Client: My target is PZ12b from Campylobacterales, possibly just one domain of it: MLTIETSKKFDKDLKILVKNGFDLKLLYKVVGNLATEQPLEPKYKDHPLKGDLKDFRECHLKPDLLLVCQIKKQENTLFLVRLGSHSELF

My starting binder is a nanobody of 118 residues: EVQLVESGGGLVQPGGSLTLSCAASGSTFLIILMAWYRQAPGKKRELVAGILANGNTYYADSVKGRFTISRDNAKNSVYLQMNSLRAEDTAVYYCAVRKFGYSSPLHWGQGTLVTVSS

The two are predicted to dock like this:
Amino acid sequence: MLTIETSKKFDKDLKILVKNGFDLKLLYKVVGNLATEQPLEPKYKDHPLKGDLKDFRECHLKPDLLLVCQIKKQENTLFLVRLGSHSELF
Amino acid sequence: EVQLVESGGGLVQPGGSLTLSCAASGSTFLIILMAWYRQAPGKKRELVAGILANGNTYYADSVKGRFTISRDNAKNSVYLQMNSLRAEDTAVYYCAVRKFGYSSPLHWGQGTLVTVSS
């Protein structure tokens, strides 16, 4: 099982979403599968990012709610980087 | 701050069973992981079993098929059913939680001793 860690920016992203009524079950489902290295359903569109961000992955919790993360295998770590809409993150 | 209260440790014969319980209280918002670790004398603390908020579980190879982790999200409680106990399962068992979104370390309970002996 991967150790779950988060960036400070992710912490702020999540705090705002929770204040606005975000359903944590969506996040728990995706993070739980990633941390246990279980496959995600195709609807989450889990894929690596390209270019300078190639070490990062993107998952769609909703059509316009994205989780950006990194799997650090040598450190046994799932690192959560950002959580937000495409326009907020990119 | 999260507070962890463990119970269920004790002396049991080889082949016996024991259930450990741990209740989390206080700042329990955003708990993503509840887990059991153990530390035998002279050894490193090791992850035994974990359960994530979505219900996914993890077991160390040494306990697969013998131990079952479960959680009650309404009570913020985690349980470890330990069956077919062996002498090598003797250790102090620690409840641990990780809160989501914080770069903080695991929060630890005080530990409960499990002794498997004739």

What site are we looking at?

Consultant: A mostly helical surface of the target, including Leu14, Val18, Leu24 and Tyr28, with Ile4 and Thr6 on a neighboring strand. Every structure and outcome here is computed, and none is measured. Numbering runs sequentially along each chain, without an antibody scheme. Each design makes one substitution in the best binder so far, the incumbent.

Client: How would binding shift with tyrosine in place of Leu30, in CDR1?

Consultant: The starting binder has no reliable placement on the target, so its contacts, including Leu30's, are unknown. Predicted binding hardly shifts, and the start remains the incumbent. The tyrosine rests against target Leu24 without a clear benefit.

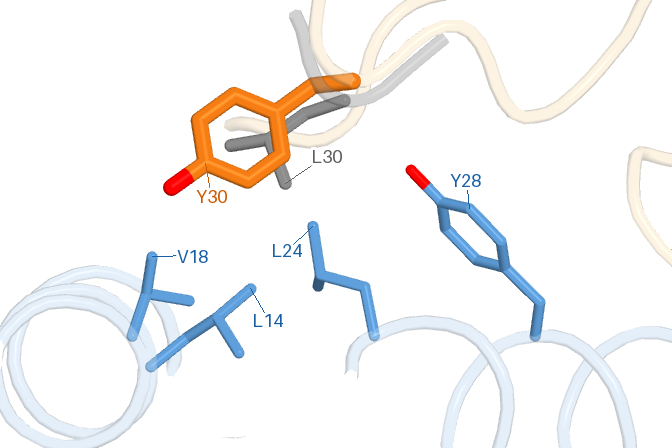
Tyrosine (orange) in place of Leu30 (gray), with target Leu14, Val18, Leu24 and Tyr28 in blue. In every panel, a dashed line is a polar contact in that particular model; a bond that most other predictions lack is treated as absent in the text.

Client: True or false: glutamine in place of Asn54, in CDR2, would outperform the incumbent.

Consultant: False, it is predicted to underperform. Glutamine keeps the amide and adds a carbon, but neither version docks convincingly, so I can't say whether length is the trouble.

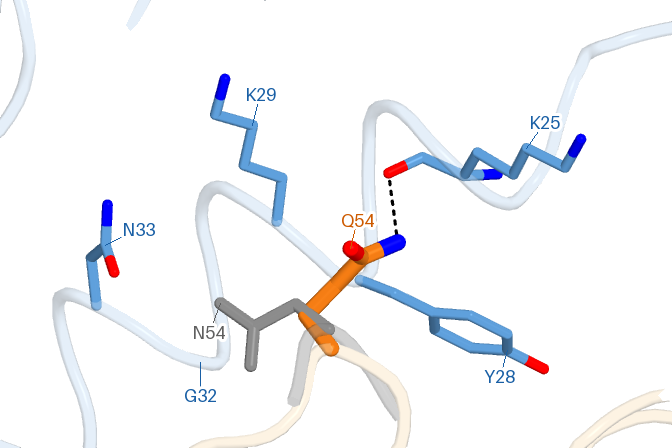
Glutamine in place of Asn54, with target Tyr28, Lys29, Gly32 and Asn33.

Client: Is binding enhanced by threonine in place of Asn54?

Consultant: No, it is expected to diminish. Threonine is small and polar too, which suggests those traits alone aren't enough, though the pose stays uncertain.

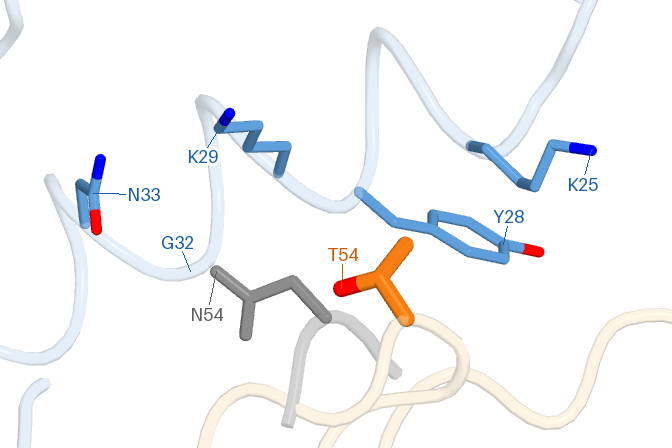
Threonine in place of Asn54, beside target Tyr28, Lys29, Gly32 and Asn33.

Client: What would tyrosine in place of Asn54 do to binding?

Consultant: The prediction is weaker binding. A large ring replaces a compact amide, but there is no trustworthy pose to explain the loss.

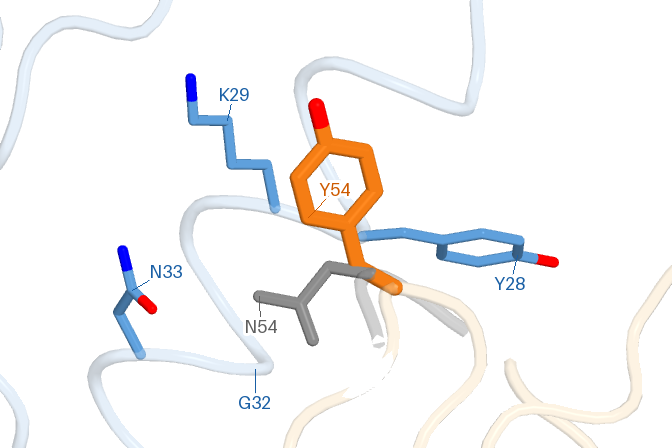
Tyrosine in place of Asn54, near target Tyr28, Lys29, Gly32 and Asn33.

Client: True or false: aspartate in place of Ala53, also in CDR2, would beat the incumbent.

Consultant: False, it is predicted to do worse. A charge is costly to bury, although with the binder's placement unresolved, that is only a possible reason.

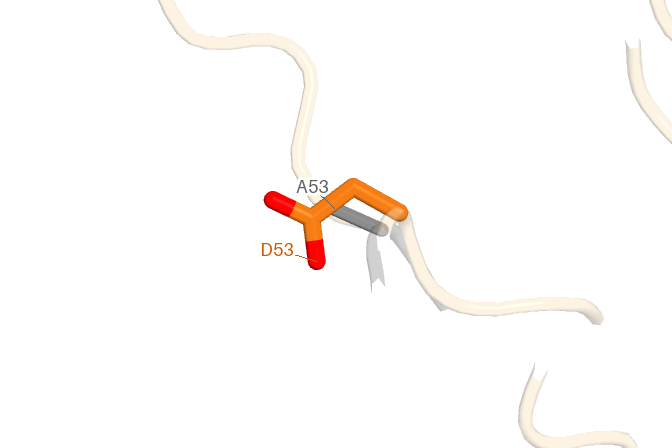
Aspartate in place of Ala53, with the old binder laid onto the new pose and no target residue close enough to draw.

Client: Does lysine in place of Leu33, in CDR1, enhance binding?

Consultant: No, modelled binding is diminished. A hydrophobic side chain becomes a charged one, but no dependable contacts show why that matters.

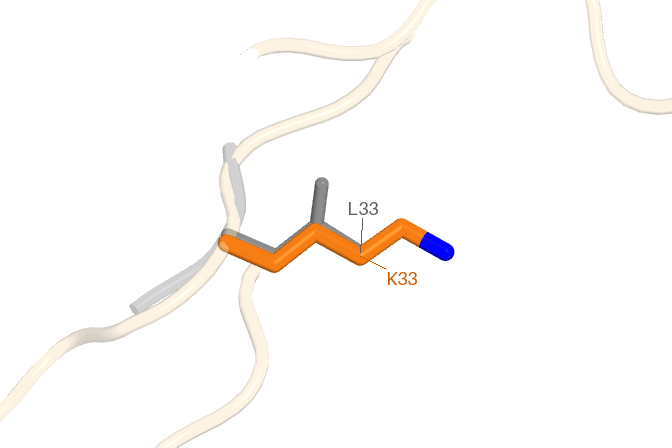
Lysine in place of Leu33, with the old binder overlaid on the new pose and no target residue within drawing range.

Client: How would binding respond to serine in place of Phe100, in CDR3?

Consultant: It is expected to weaken. Serine gives up a lot of hydrophobic surface, which may be the cost, though the pose is again unsettled.

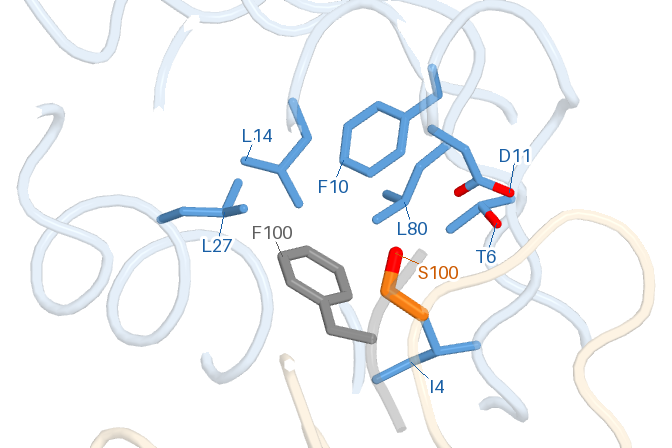
Serine in place of Phe100, with target Ile4, Thr6, Phe10, Asp11, Leu14 and Leu27.

Client: True or false: leucine in place of Asn54 would outperform the incumbent.

Consultant: False, it falls short in the predictions, still without a reliable pose. Leucine is about asparagine's size but nonpolar. With glutamine, threonine and tyrosine also worse, I infer that both the amide and its reach matter.

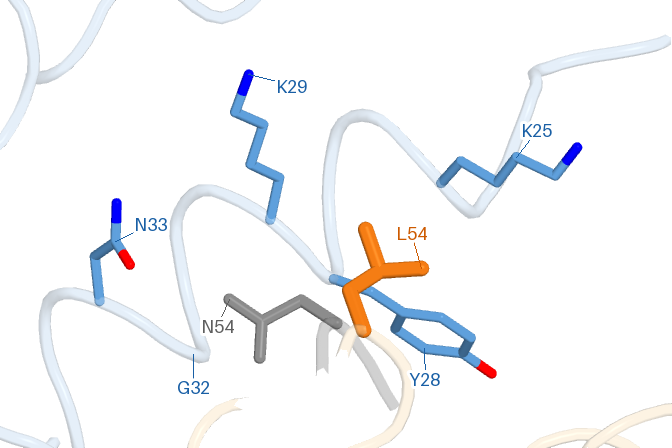
Leucine in place of Asn54, alongside target Tyr28, Lys29, Gly32 and Asn33.

Client: Is binding enhanced by leucine in place of Phe100?

Consultant: Yes, predicted binding is greatly enhanced, and this design becomes the incumbent. The binder now takes a credible pose, with Leu100 against target Leu14. Since serine does worse, the position probably needs a hydrophobic side chain, and branched leucine may fit where the larger, flat ring cannot.

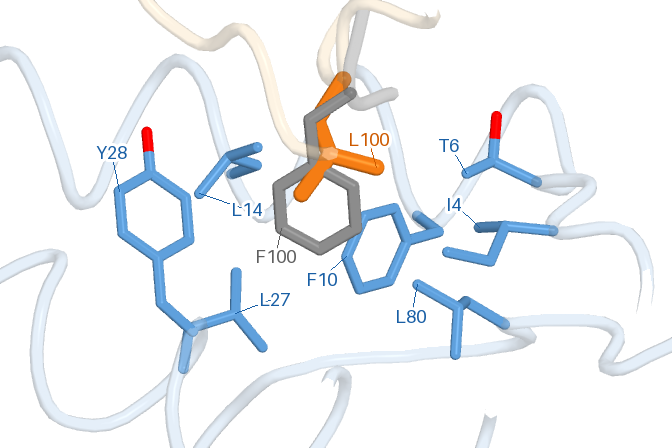
Leucine in place of Phe100, among target Ile4, Phe10, Leu14, Leu27 and Leu80.

Client: With Leu100 carried forward, how would binding shift with methionine in place of Ile31, in CDR1?

Consultant: Ile31 only grazes target Tyr28. Predicted binding weakens sharply, and the pose becomes unreliable. So light a contact doesn't explain that; perhaps the branched isoleucine helps shape the loop.

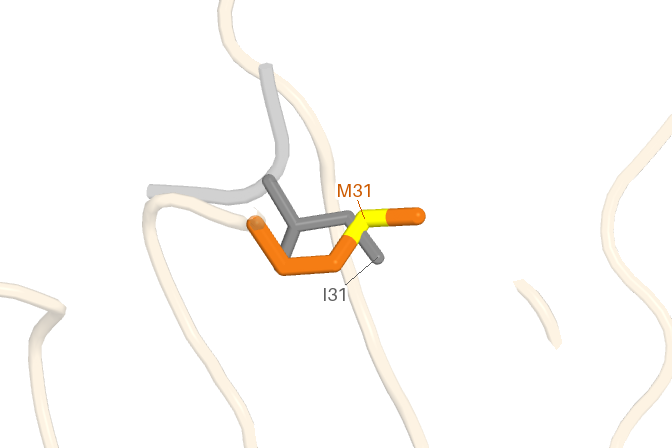
Methionine in place of Ile31, with no target residue near enough to show.

Client: True or false: tyrosine in place of Ala53 would outdo the incumbent.

Consultant: Ala53 sits against target Tyr28. False, the design is predicted to do far worse, and it no longer docks convincingly. Given the loss with aspartate too, there is probably room for only a small side chain.

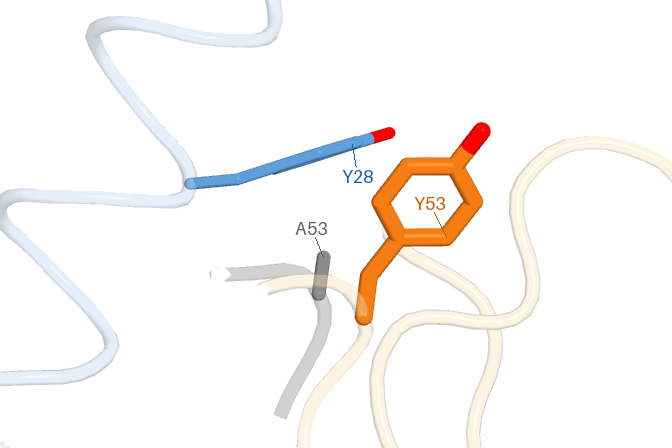
Tyrosine in place of Ala53, with target Tyr28.

Client: Does phenylalanine in place of Leu52, in CDR2, enhance binding?

Consultant: Leu52 lies against target Gly32 and Thr36. No, computed binding is diminished. The ring keeps both contacts and also reaches target Met1, Ile4 and Ala35. Touching more residues need not mean fitting better, and leucine may simply match this helix surface more comfortably.

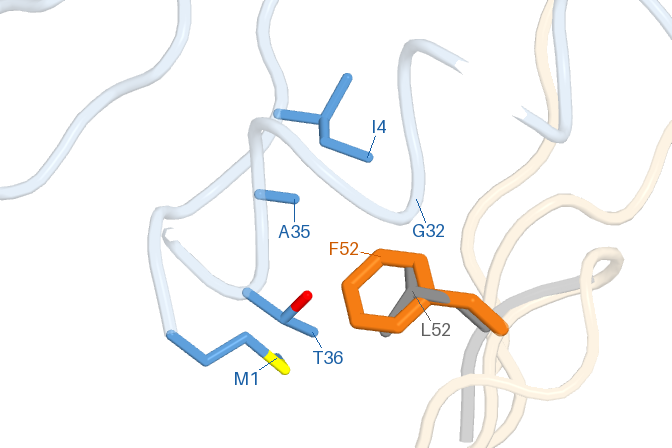
Phenylalanine in place of Leu52, with target Met1, Ile4, Gly32, Ala35 and Thr36.

Client: How would binding change with glutamine in place of Arg98, in CDR3?

Consultant: Arg98 hydrogen-bonds to the backbone of target Ile4 and forms a salt bridge with target Glu5. Binding is predicted to strengthen, making this the incumbent. Glutamine keeps the backbone bond and gives up the salt bridge, while binder Ser104 gains packing and a hydrogen bond with target Thr6. The shorter, neutral side chain may let CDR3 settle better against the strand.

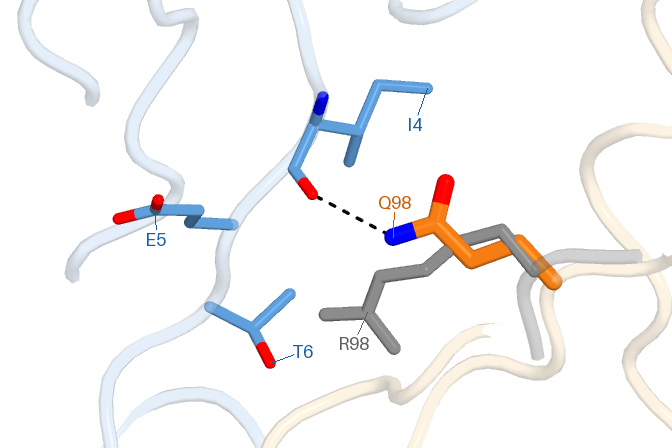
Glutamine in place of Arg98, beside target Ile4, Glu5 and Thr6.

Client: So we keep Gln98 and Leu100. True or false: aspartate in place of Leu106, in CDR3, would improve on that.

Consultant: Leu106 has no consistent contact with the target. False, the design is expected to underperform. Aspartate has none either, yet binder Asn54 loses its packing against target Tyr28, and binder Ser103 and Ser104 lose their hydrogen bonds to target Asp11 and Thr6, respectively. Leucine may support the binding loops indirectly.

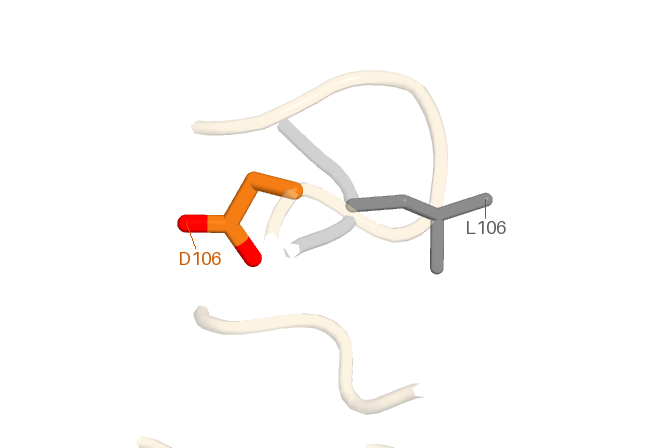
Aspartate in place of Leu106, with no target residue close enough to appear.

Client: Is binding enhanced by asparagine in place of Ser104, in CDR3?

Consultant: Ser104 nestles against target Thr6 and hydrogen-bonds to it. No, predicted binding is diminished. Asparagine makes no lasting target contact, and binder Ser103 loses its backbone bond to target Asp11. Binder Gly101 gains a backbone bond to target Thr6, and binder Tyr102 now meets target Ser7 and Lys8. The larger side chain seems to push the loop into a less favorable arrangement.

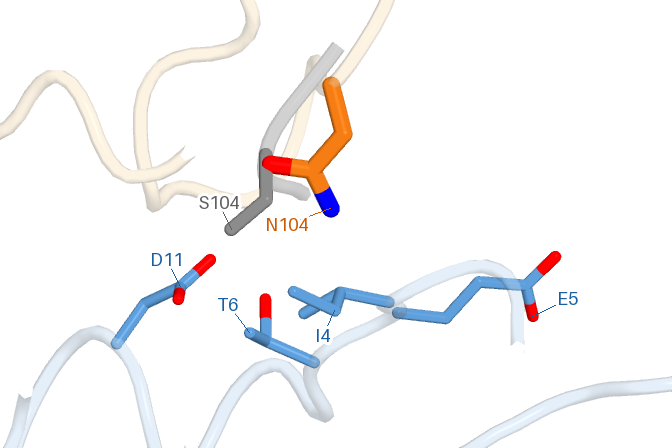
Asparagine in place of Ser104, with target Ile4, Glu5, Thr6 and Asp11.

Client: How would binding shift with threonine in place of Leu30?

Consultant: In the incumbent, Leu30 presses against target Leu24. Binding is expected to weaken. Threonine merely brushes target Leu24 and Tyr28, and binder Asn54 stops packing against that tyrosine. As tyrosine at position 30 ties with leucine in the starting binder, a sizable nonpolar surface is probably what counts.

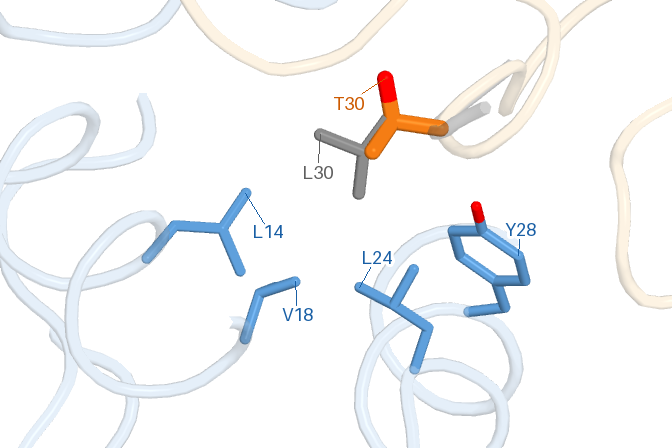
Threonine in place of Leu30, near target Leu14, Val18, Leu24 and Tyr28.

Client: True or false: lysine in place of Tyr102, in CDR3, would outperform the incumbent.

Consultant: Tyr102 hydrogen-bonds through its backbone to target Asp11. False, the two are predicted to tie, so the incumbent stays. Lysine keeps that bond, which likely explains the tolerance. Binder Asn54 loses its bond to the backbone of target Lys29, with no clear net cost.

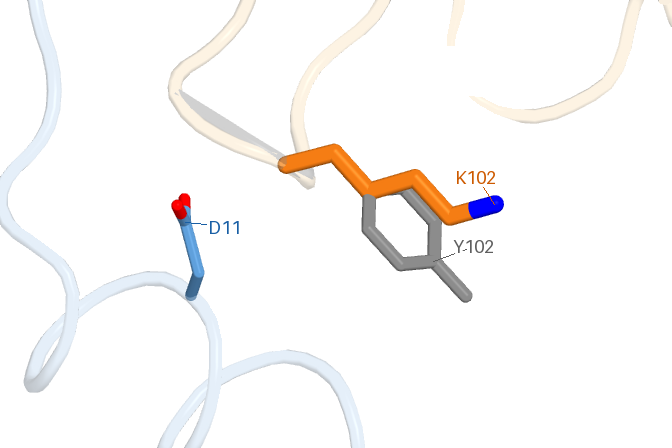
Lysine in place of Tyr102, with target Asp11.

Client: Does leucine in place of Phe29, in CDR1, enhance binding?

Consultant: Phe29 rests on target Val18 and Leu24. No, modelled binding is essentially unaltered, and Phe29 stays. Leucine only skims those residues, which suggests that close packing here contributes little.

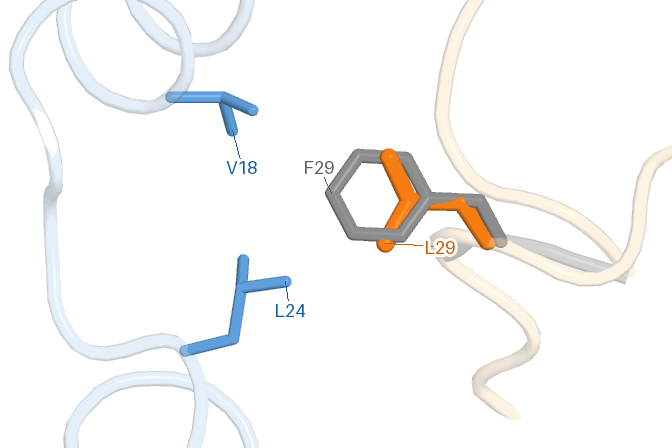
Leucine in place of Phe29, beside target Val18 and Leu24.

Client: What would proline in place of Leu33 do to binding?

Consultant: Leu33 leans on target Met1. Predicted binding is much weaker, and no reliable pose remains. Proline restricts the backbone and lacks an amide hydrogen, so it may distort the end of CDR1. Lysine's loss also fits a preference for leucine's nonpolar bulk.

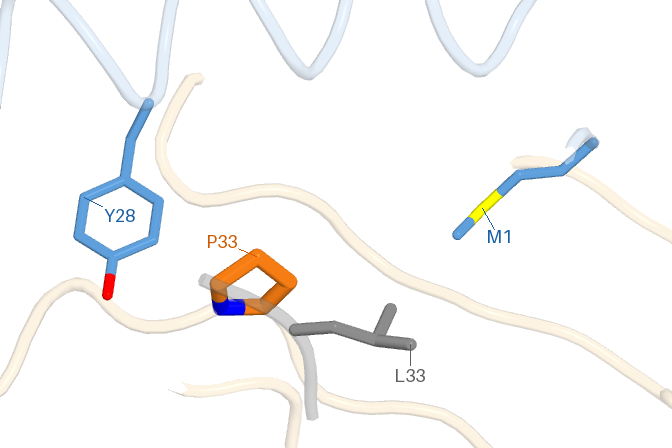
Proline in place of Leu33, with target Met1 and Tyr28.

Client: Which design comes out best overall?

Consultant: The one with glutamine in place of Arg98 and leucine in place of Phe100. It is predicted to bind far better than the start, with a confidently modelled interface. Its sequence is: EVQLVESGGGLVQPGGSLTLSCAASGSTFLIILMAWYRQAPGKKRELVAGILANGNTYYADSVKGRFTISRDNAKNSVYLQMNSLRAEDTAVYYCAVQKLGYSSPLHWGQGTLVTVSS

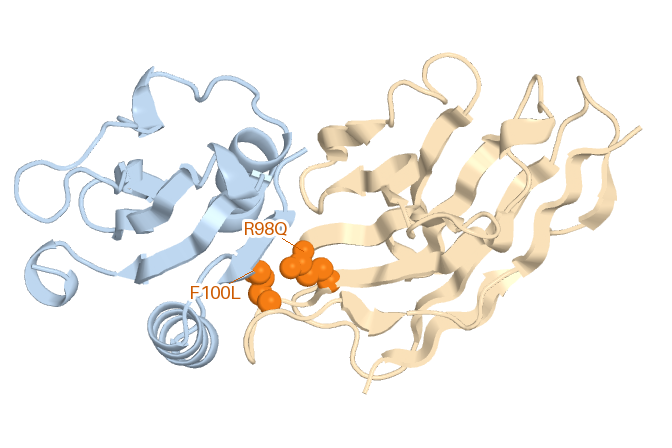
The whole complex, with the target pale blue, the binder pale orange, and binder Gln98 and Leu100 as orange spheres.

Client: What does this target want from a binder?

Consultant: In CDR3, the predictions favor a medium-sized aliphatic side chain at 100 against target Leu14, neutral glutamine at 98 bonding to the backbone of target Ile4, and a small serine at 104 for target Thr6. Binder residues 102 and 103 hold target Asp11 through their backbones, and 102 accepts tyrosine or lysine.

In CDR2, they favor compact residues against the helix: leucine at 52, alanine at 53 and asparagine at 54. In the best design, Asn54 lies against target Tyr28, Lys29 and Gly32, and hydrogen-bonds to target Asn33 and the Lys29 backbone, which may explain why its replacements fare poorly in the starting binder. In CDR1, they favor substantial hydrophobic side chains at 30 and 33, for target Leu24 and Met1, while 29 accepts phenylalanine or leucine.

Binder Ile32 also contacts target Ile4, Tyr28 and Val31, binder Asn56 bonds to target Gly32, Asn33 and Thr36, and binder Tyr58 meets target Met1, but no substitution tests these positions.

The predictions argue against aromatic rings at 52, 53, 54 and 100, short polar residues at 30 and 100, aspartate at 53, and lysine or proline at 33. They also favor keeping Ile31 and Leu106, which touch the target little if at all but may hold the loops in shape.